Fitting a minibinder to FlgN

The surface this binder covers on the flagellar protein FlgN, from Halieaceae, is mostly helical, with leucines and valines set among charged and polar side chains. The binder is a 92-residue miniprotein that lays its first two helices against it.

Target sequence: MSMLQSPRQCATALIGLFQEQCTCATALRDLLALERTALGNGDTAKLDTTAEGKNQLMSQLEELRSRQAQLLATLPFGTAETALEQALDWCDNTGHVRSAQQQARLVLTECDRDNRRNGLLVQQRLNYVRRALDVLHSAHADSMIYGADGNRDFGNSSRLLAEG

Starting binder: NERLEEKIDNALEILELIREYFEKFESDDDDREDDLRINNILITVLIYLKKLAKLMEKVQEDEDDEEELEEFPEELLEELFKFFKELLEEEE

Modelled complex:
């Protein structure tokens, strides 16, 4: 059994992988847009749902990357960084494989941009919630002090928590 | 309520680990999956913190509160601490 794929078989396999990457990346871009809206609305149920969808799509992208690496490992090219370019030089005499690669790359680049934007929004929301927690934490500690003014057994442990 | 105060302290500690991570790891790295995974973790922390803040508000306004806080998985918080500590140590 040959351990090397023909240029045509390699091109067909790579086109398929890149097309699957593009489809998965497009679904991810759609989820990132929904996530952005949910972050703006403070919709935690929607955030939970989109996060689960993103996890599933990230797992699919990881699997596709692994399948690509496995295909490239059957070829006699150099390191993983240059192996894809050498495979494309070897198998893509029509430009169709590189075209599929470029389509997937464009969508993934959009995902990177949208994800960075969403990341900034999440960090801003975390900062806001942290400050709200600090305020509520201080008010809770003050409430414990007022409520415990007639209870001496409560004193030292409650006072330390209230001051912290 | 000592259980509530413990959960608040743990939440503030994980927020500090997150802040330390971002100060140490200014990403010029093109690893898309790490960026996506980190943002999902941050969203999970955000959801947890919002639920905690809402429960704190209920306890402060109504002393007759239901302790739904025990439904929060302590194992999730421990896993988040472990995850961020491992990330911070990988640079070493």
């Amino acid at each position: 059994m040959s351990m090397l794929q023909s240029p045509r078989q390699c091109a067909t396999a790579l086109i398929g992988l890149f097309q699957e990457q593009c489809t998965c990346a497009t679904a991810l871009r759609d989820l990132l847009a929904l996530e952005r809206t949910a972050l703006g609305n403070g919709d935690t149920a929607k955030l939970d749902t989109t996060a689960e969808g993103k996890n599933q799509l990230m797992s699919q992208l990881e699997e596709l990357r692994s399948r690509q690496a496995q295909l490239l490992a059957t070829l006699p090219f150099g390191t993983a960084e240059t192996a894809l370019e050498q495979a494309l030089d070897w198998c893509d005499n029509t430009g169709h494989v590189r075209s599929a690669q470029q389509q997937a790359r464009l969508v993934l680049t959009e995902c990177d941009r949208d994800n960075r934007r969403n990341g900034l929004l999440v960090q801003q929301r975390l900062n806001y919630v942290r400050r709200a927690l600090d305020v509520l934490h201080s008010a809770h500690a003050d409430s414990m002090i007022y409520g415990a003014d007639g209870n001496r057994d409560f004193g030292n442990s409650s006072r330390l928590l209230a001051e912290g | 309520n000592e259980r509530l105060e413990e959960k608040i302290d743990n939440a503030l500690e994980i927020l500090e680990l997150i802040r330390e991570y971002f100060e140490k790891f200014e990403s010029d790295d093109d690893d898309r999956e790490d960026d996506l995974r980190i943002n999902n973790i941050l969203i999970t922390v955000l959801i947890y913190l919002k639920k905690l803040a809402k429960l704190m508000e209920k306890v402060q306004e109504d002393e007759d509160d239901e302790e739904e806080l025990e439904e929060f998985p302590e194992e999730l918080l421990e896993e988040l601490f472990k995850f961020f500590k491992e990330l911070l140590e990988e640079e070493e």

Every structure and outcome here comes from computer prediction, and none has been measured. Each variant is built on the running best and compared with it. Substitutions are always in the binder.

Q: Could N1D, R32P, D35V and Q60V give the binder a tighter hold?

A: Yes, the predicted hold is tighter. Early in helix 2, proline gives up a salt bridge to target D112 but removes a positive charge near target R65. Binder V35 gains a backbone hydrogen bond to FlgN's N115 and rests against its R116, while binder V60 meets target L136 and H140. Any of these may help, and all four substitutions enter the running best.

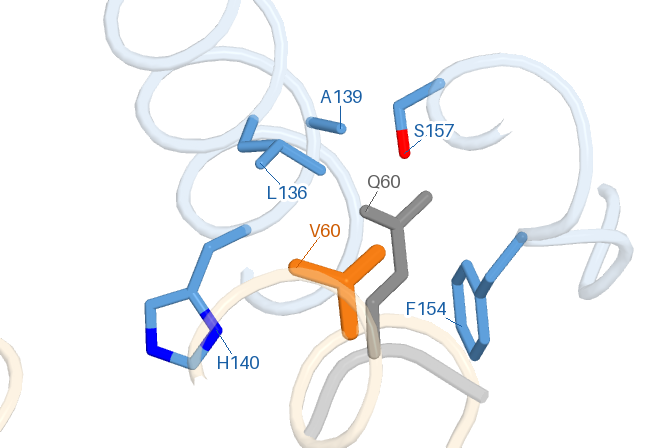
Q60V, with the old side chain gray, the new one orange, and target residues including L136 and H140 blue. These views use one predicted model apiece and draw its polar contacts as dashes; only those that persist from model to model count as bonds in the text.

Q: Would ordering E33P, A53N and E61D give me a better binder?

A: No, a worse one is predicted. The salt bridge to target R65 and the hydrogen bond to target S158 disappear. Alanine sits against FlgN's L133 and L161, whereas asparagine only grazes that patch, perhaps being too polar for it.

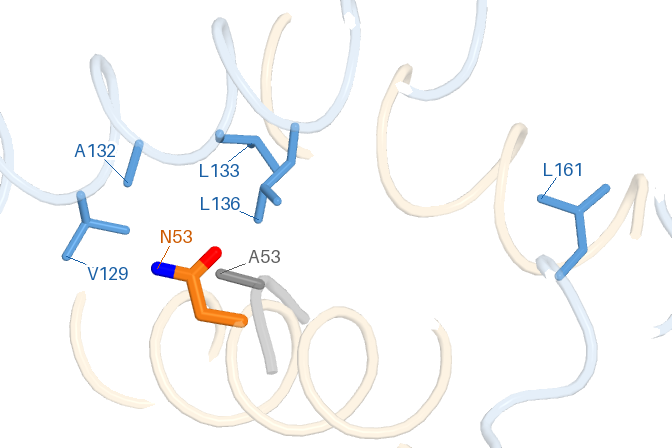
A53N near target L133, L136 and L161.

Q: What verdict would you give D28S, E33L, M56L and F81D?

A: Neutral; predicted binding is flat, so none is kept. Binder L33 loses the salt bridge to target R65, but binder D31 picks one up, possibly compensating. Binder L56 preserves methionine's contacts with target L136 and H140.

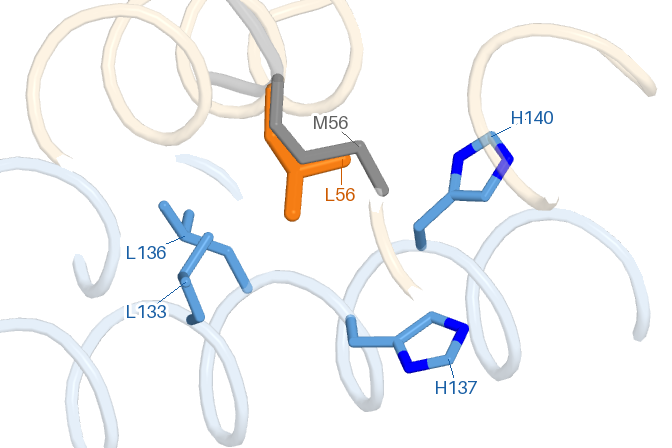
M56L near target L136, H137 and H140.

Q: Do D28S, D30A, N40Q and L87I compromise binding?

A: No, modelled binding is intact, though the running best stays. Glutamine retains asparagine's amide and its hydrogen bonds to target A51, K54 and N55. Binder position 30 bonds to target R116 through its backbone, which alanine also supplies.

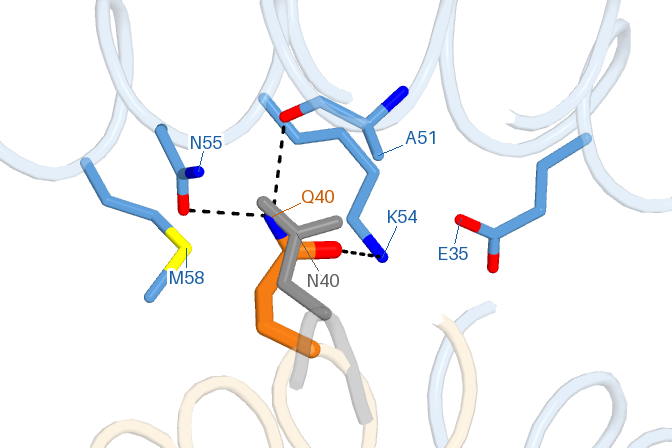
N40Q near target A51, K54 and N55.

Q: How do L12F, P32Y and L46Q alter recognition of the target?

A: Predicted recognition worsens sharply. The binder can no longer be placed reliably, so there are no new contacts to read. Making binder L46 polar may spoil its fit against target R125 and L126, but the two added rings could also matter.

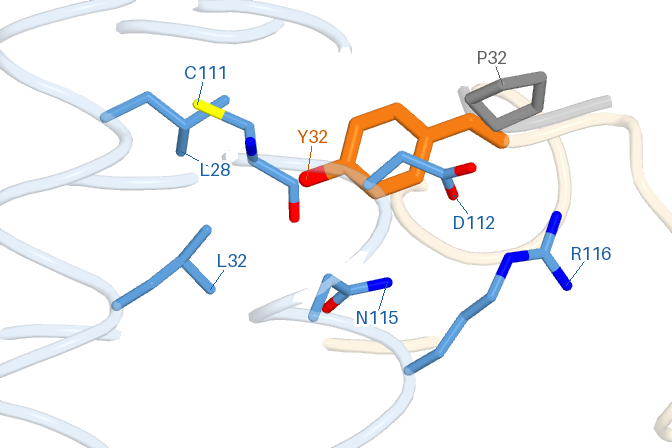
P32Y laid onto the earlier design's pose, near target D112, N115 and R116.

Q: Could P32F, R37A and N40D tighten the hold?

A: No, the computed hold is far looser, and the binder shifts. Aspartate trades asparagine's hydrogen bonds for a salt bridge to target K54. Its side chain cannot donate a hydrogen bond and lies near the negative target E35, both plausible costs.

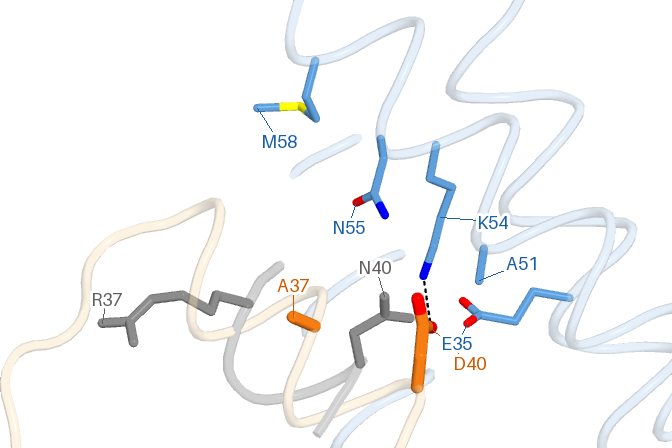
N40D and R37A near target E35, K54 and M58.

Q: Would L15M, L42N and E57M make a better binder?

A: No, it is expected to be worse. Binder position 15 loses its contacts with target L126 and R130, and position 57 keeps target L136 but lets go of S158 and L161. Binder N42 still meets target L126, though with a polar group that may suit it less.

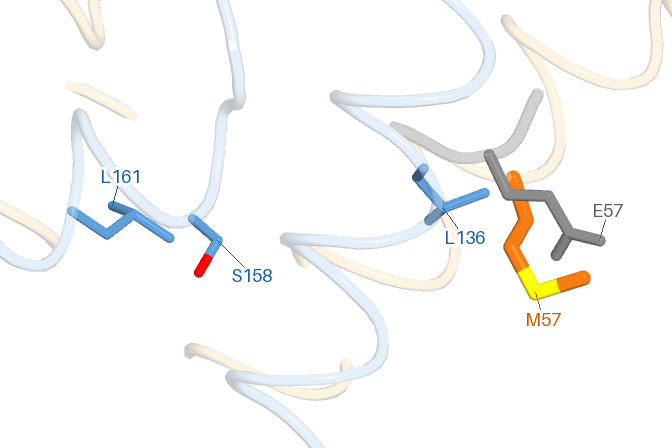
E57M near target L136, S158 and L161.

Q: What is the verdict on L12N, L36R and I43L?

A: Strongly unfavourable; predicted binding falls steeply, and no dependable arrangement emerges. Binder L36 ordinarily lies against target L28 and M58, a greasy spot where arginine's charge may be unwelcome, though its effect is not isolated.

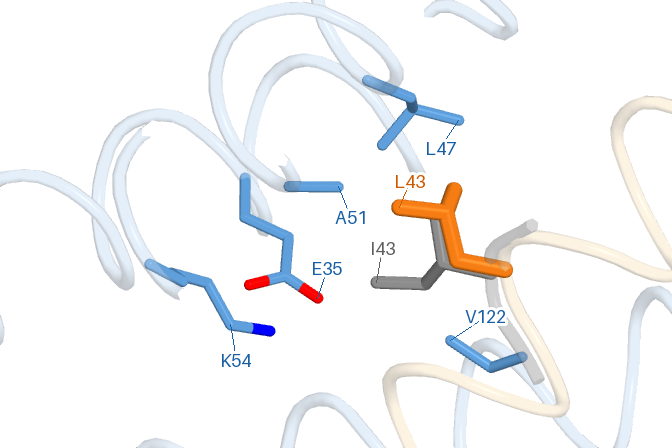
I43L laid onto the earlier design's pose, near target E35, L47 and V122.

Q: Do L15I, E33W and I47H compromise binding?

A: Yes, predicted binding suffers. Histidine gains a hydrogen bond to target D48, but isoleucine loses touch with target L126, and tryptophan exchanges the salt bridge to target R65 for contact with M58 and L61. The gains apparently fall short of the losses.

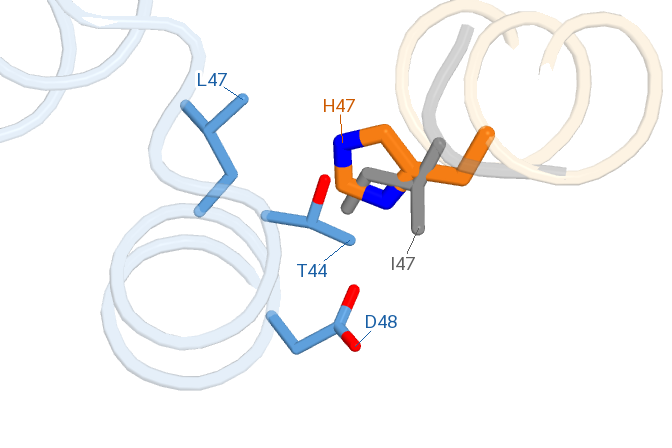
I47H near target T44, L47 and D48.

Q: How do E33W, L36V, A53W and E57Q alter recognition?

A: Modelled recognition worsens. The shorter valine no longer reaches target L28, and binder V35 loses its backbone bond to target N115. Glutamine loses most of glutamate's contacts. Both tryptophans find surface to lean on, seemingly without repaying those losses.

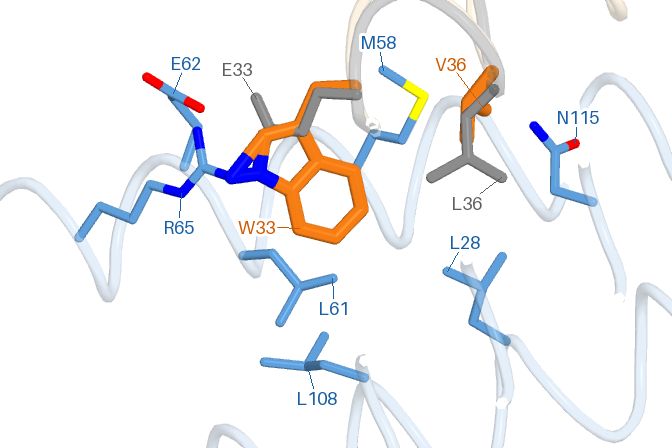
E33W and L36V near target L28, M58 and R65.

Q: Could L36F, N39Y, E57P and E61T give a tighter hold?

A: No, the predicted hold is looser. Phenylalanine reaches further, to target L32 and C111, but tyrosine swaps the hydrogen bonds with target N115 for one with Q123. Binder positions 57 and 61 lose contact, and proline may disturb helix 2.

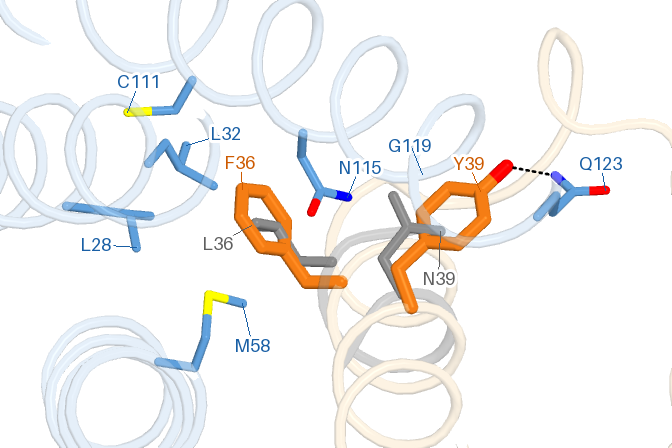
L36F and N39Y near target L28, N115 and Q123.

Q: Would ordering I8G, P32H and E61V get me a better binder?

A: No, the prediction is a worse one. Glycine removes the side chain resting on target H137, and binder E5 loses its hydrogen bond there too. Valine cannot keep the bond to target S158, while histidine touches target D112 as proline does.

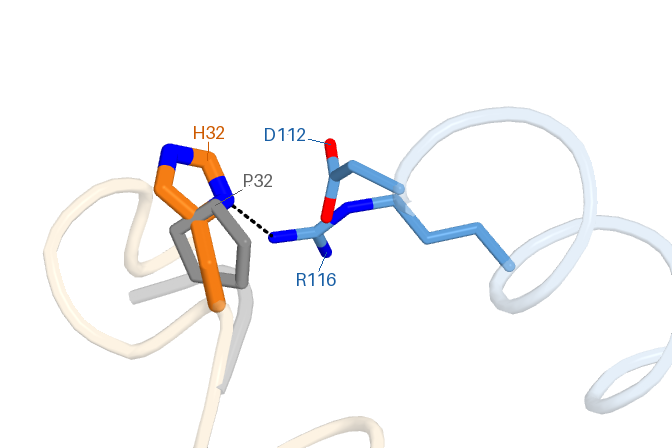
P32H near target D112 and R116.

Q: What verdict do L15Y, I43Q and L46F earn?

A: Unfavourable; computed binding goes down. Phenylalanine adds contacts with target L47 and V129, but glutamine leaves target V122 and tyrosine leaves target R130. Binder N40 also loses its bond to target A51, suggesting that helix 2 sits less snugly.

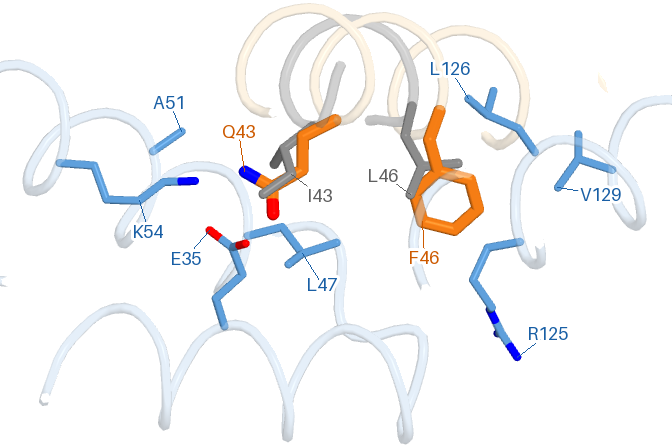
L46F and I43Q near target L47, V122 and L126.

Q: Do P32A, I43K and E61Q compromise binding?

A: Yes, severely in the prediction, which leaves the binder's placement uncertain. In the running best, binder I43 lies against target E35 and V122. Lysine might seem a match for the glutamate, but this spot may need isoleucine's branched, nonpolar shape.

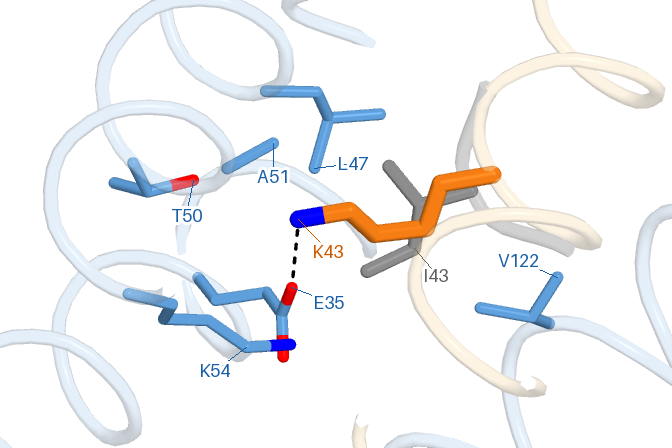
I43K near target E35, K54 and V122.

Q: How do F22K, P32Y, N39H and L46V change recognition?

A: Predicted recognition becomes much worse, with no trustworthy structure to explain why. The replaced residues contact target Q123, D112, N115, R125 and L126, so several supports may fail together, including the hydrogen bonds from binder N39.

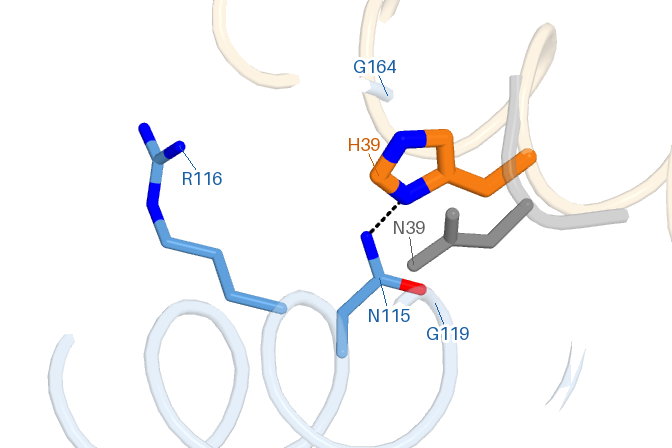
N39H near target N115, R116 and G119.

Q: Could E33L, R37K, E57A and E61A tighten the hold?

A: No, the modelled hold stays similar, and none is kept. Leucine gives up the salt bridge to target R65, but binder D31 takes it over, and binder K37 pairs with target E62. These pairings may offset the alanines' lost contacts with target S158 and L161.

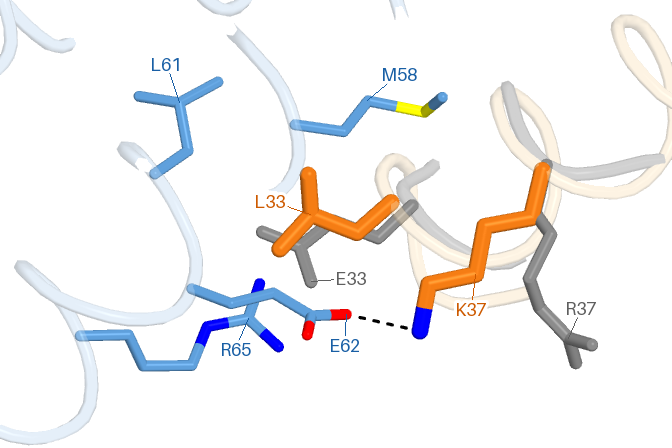
E33L and R37K near target E62 and R65.

Q: Would L12A, D30L, L42F and E57N give me a better binder?

A: No, an equivalent one is predicted, so the running best stands. Much is preserved: leucine keeps the backbone bond to target R116, phenylalanine still meets target L126, and asparagine still touches target L136.

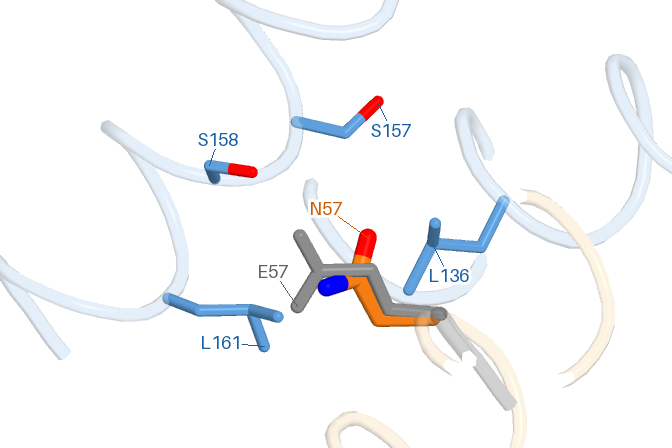
E57N near target L136, S158 and L161.

Q: What verdict would you give R19E, I47K and L52F?

A: Favourable; predicted binding goes up. Isoleucine merely rests against target D48, whereas lysine forms a salt bridge with it and keeps contact with target T44. Phenylalanine reaches target L133 from a position that had no lasting contact, and glutamate just brushes target R130. The credit cannot be divided, and all three are carried forward.

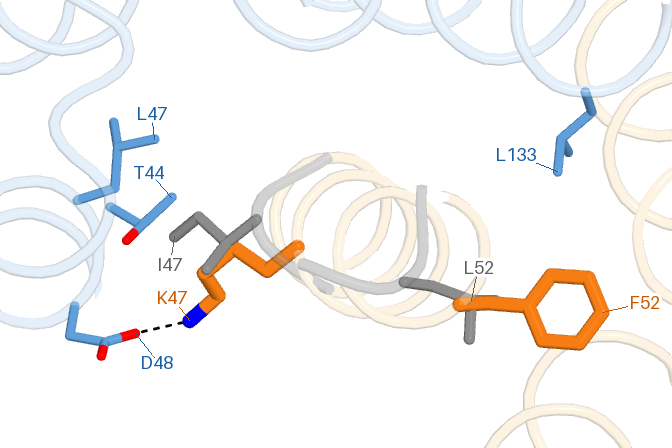
I47K and L52F near target T44, D48 and L133.

That variant is the overall best, predicted to bind far better than the start. It carries N1D, R19E, R32P, D35V, I47K, L52F and Q60V.

Final binder: DERLEEKIDNALEILELIEEYFEKFESDDDDPEDVLRINNILITVLKYLKKFAKLMEKVVEDEDDEEELEEFPEELLEELFKFFKELLEEEE

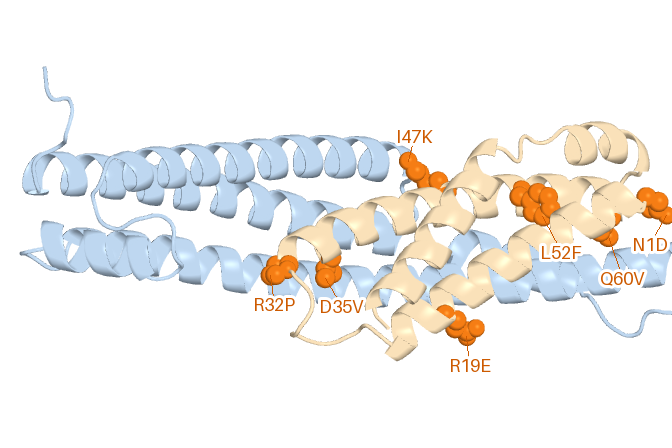
The final complex, with the target pale blue, the binder pale orange and side chains that differ from the start as orange spheres.

The predictions favour an interface carried by binder helix 2. It wants aliphatic side chains at L36, I43 and L46, facing target L28, V122 and L126 respectively. It also wants amides at N39, for target N115, and at N40, for target A51, K54 and N55, where glutamine serves too. Binder P32, the small A53 and helix 1's L15 look worth keeping. The improved designs add a positive charge opposite target D48 and nonpolar side chains at binder positions 35, 52 and 60.

Because substitutions always come in groups, the cautions are inferences. The predictions argue against charge at binder positions 36, 40 and 43, a polar residue at 46, and rings at 32 or 39. Extra bulk tends not to pay when existing hydrogen bonds are lost along the way.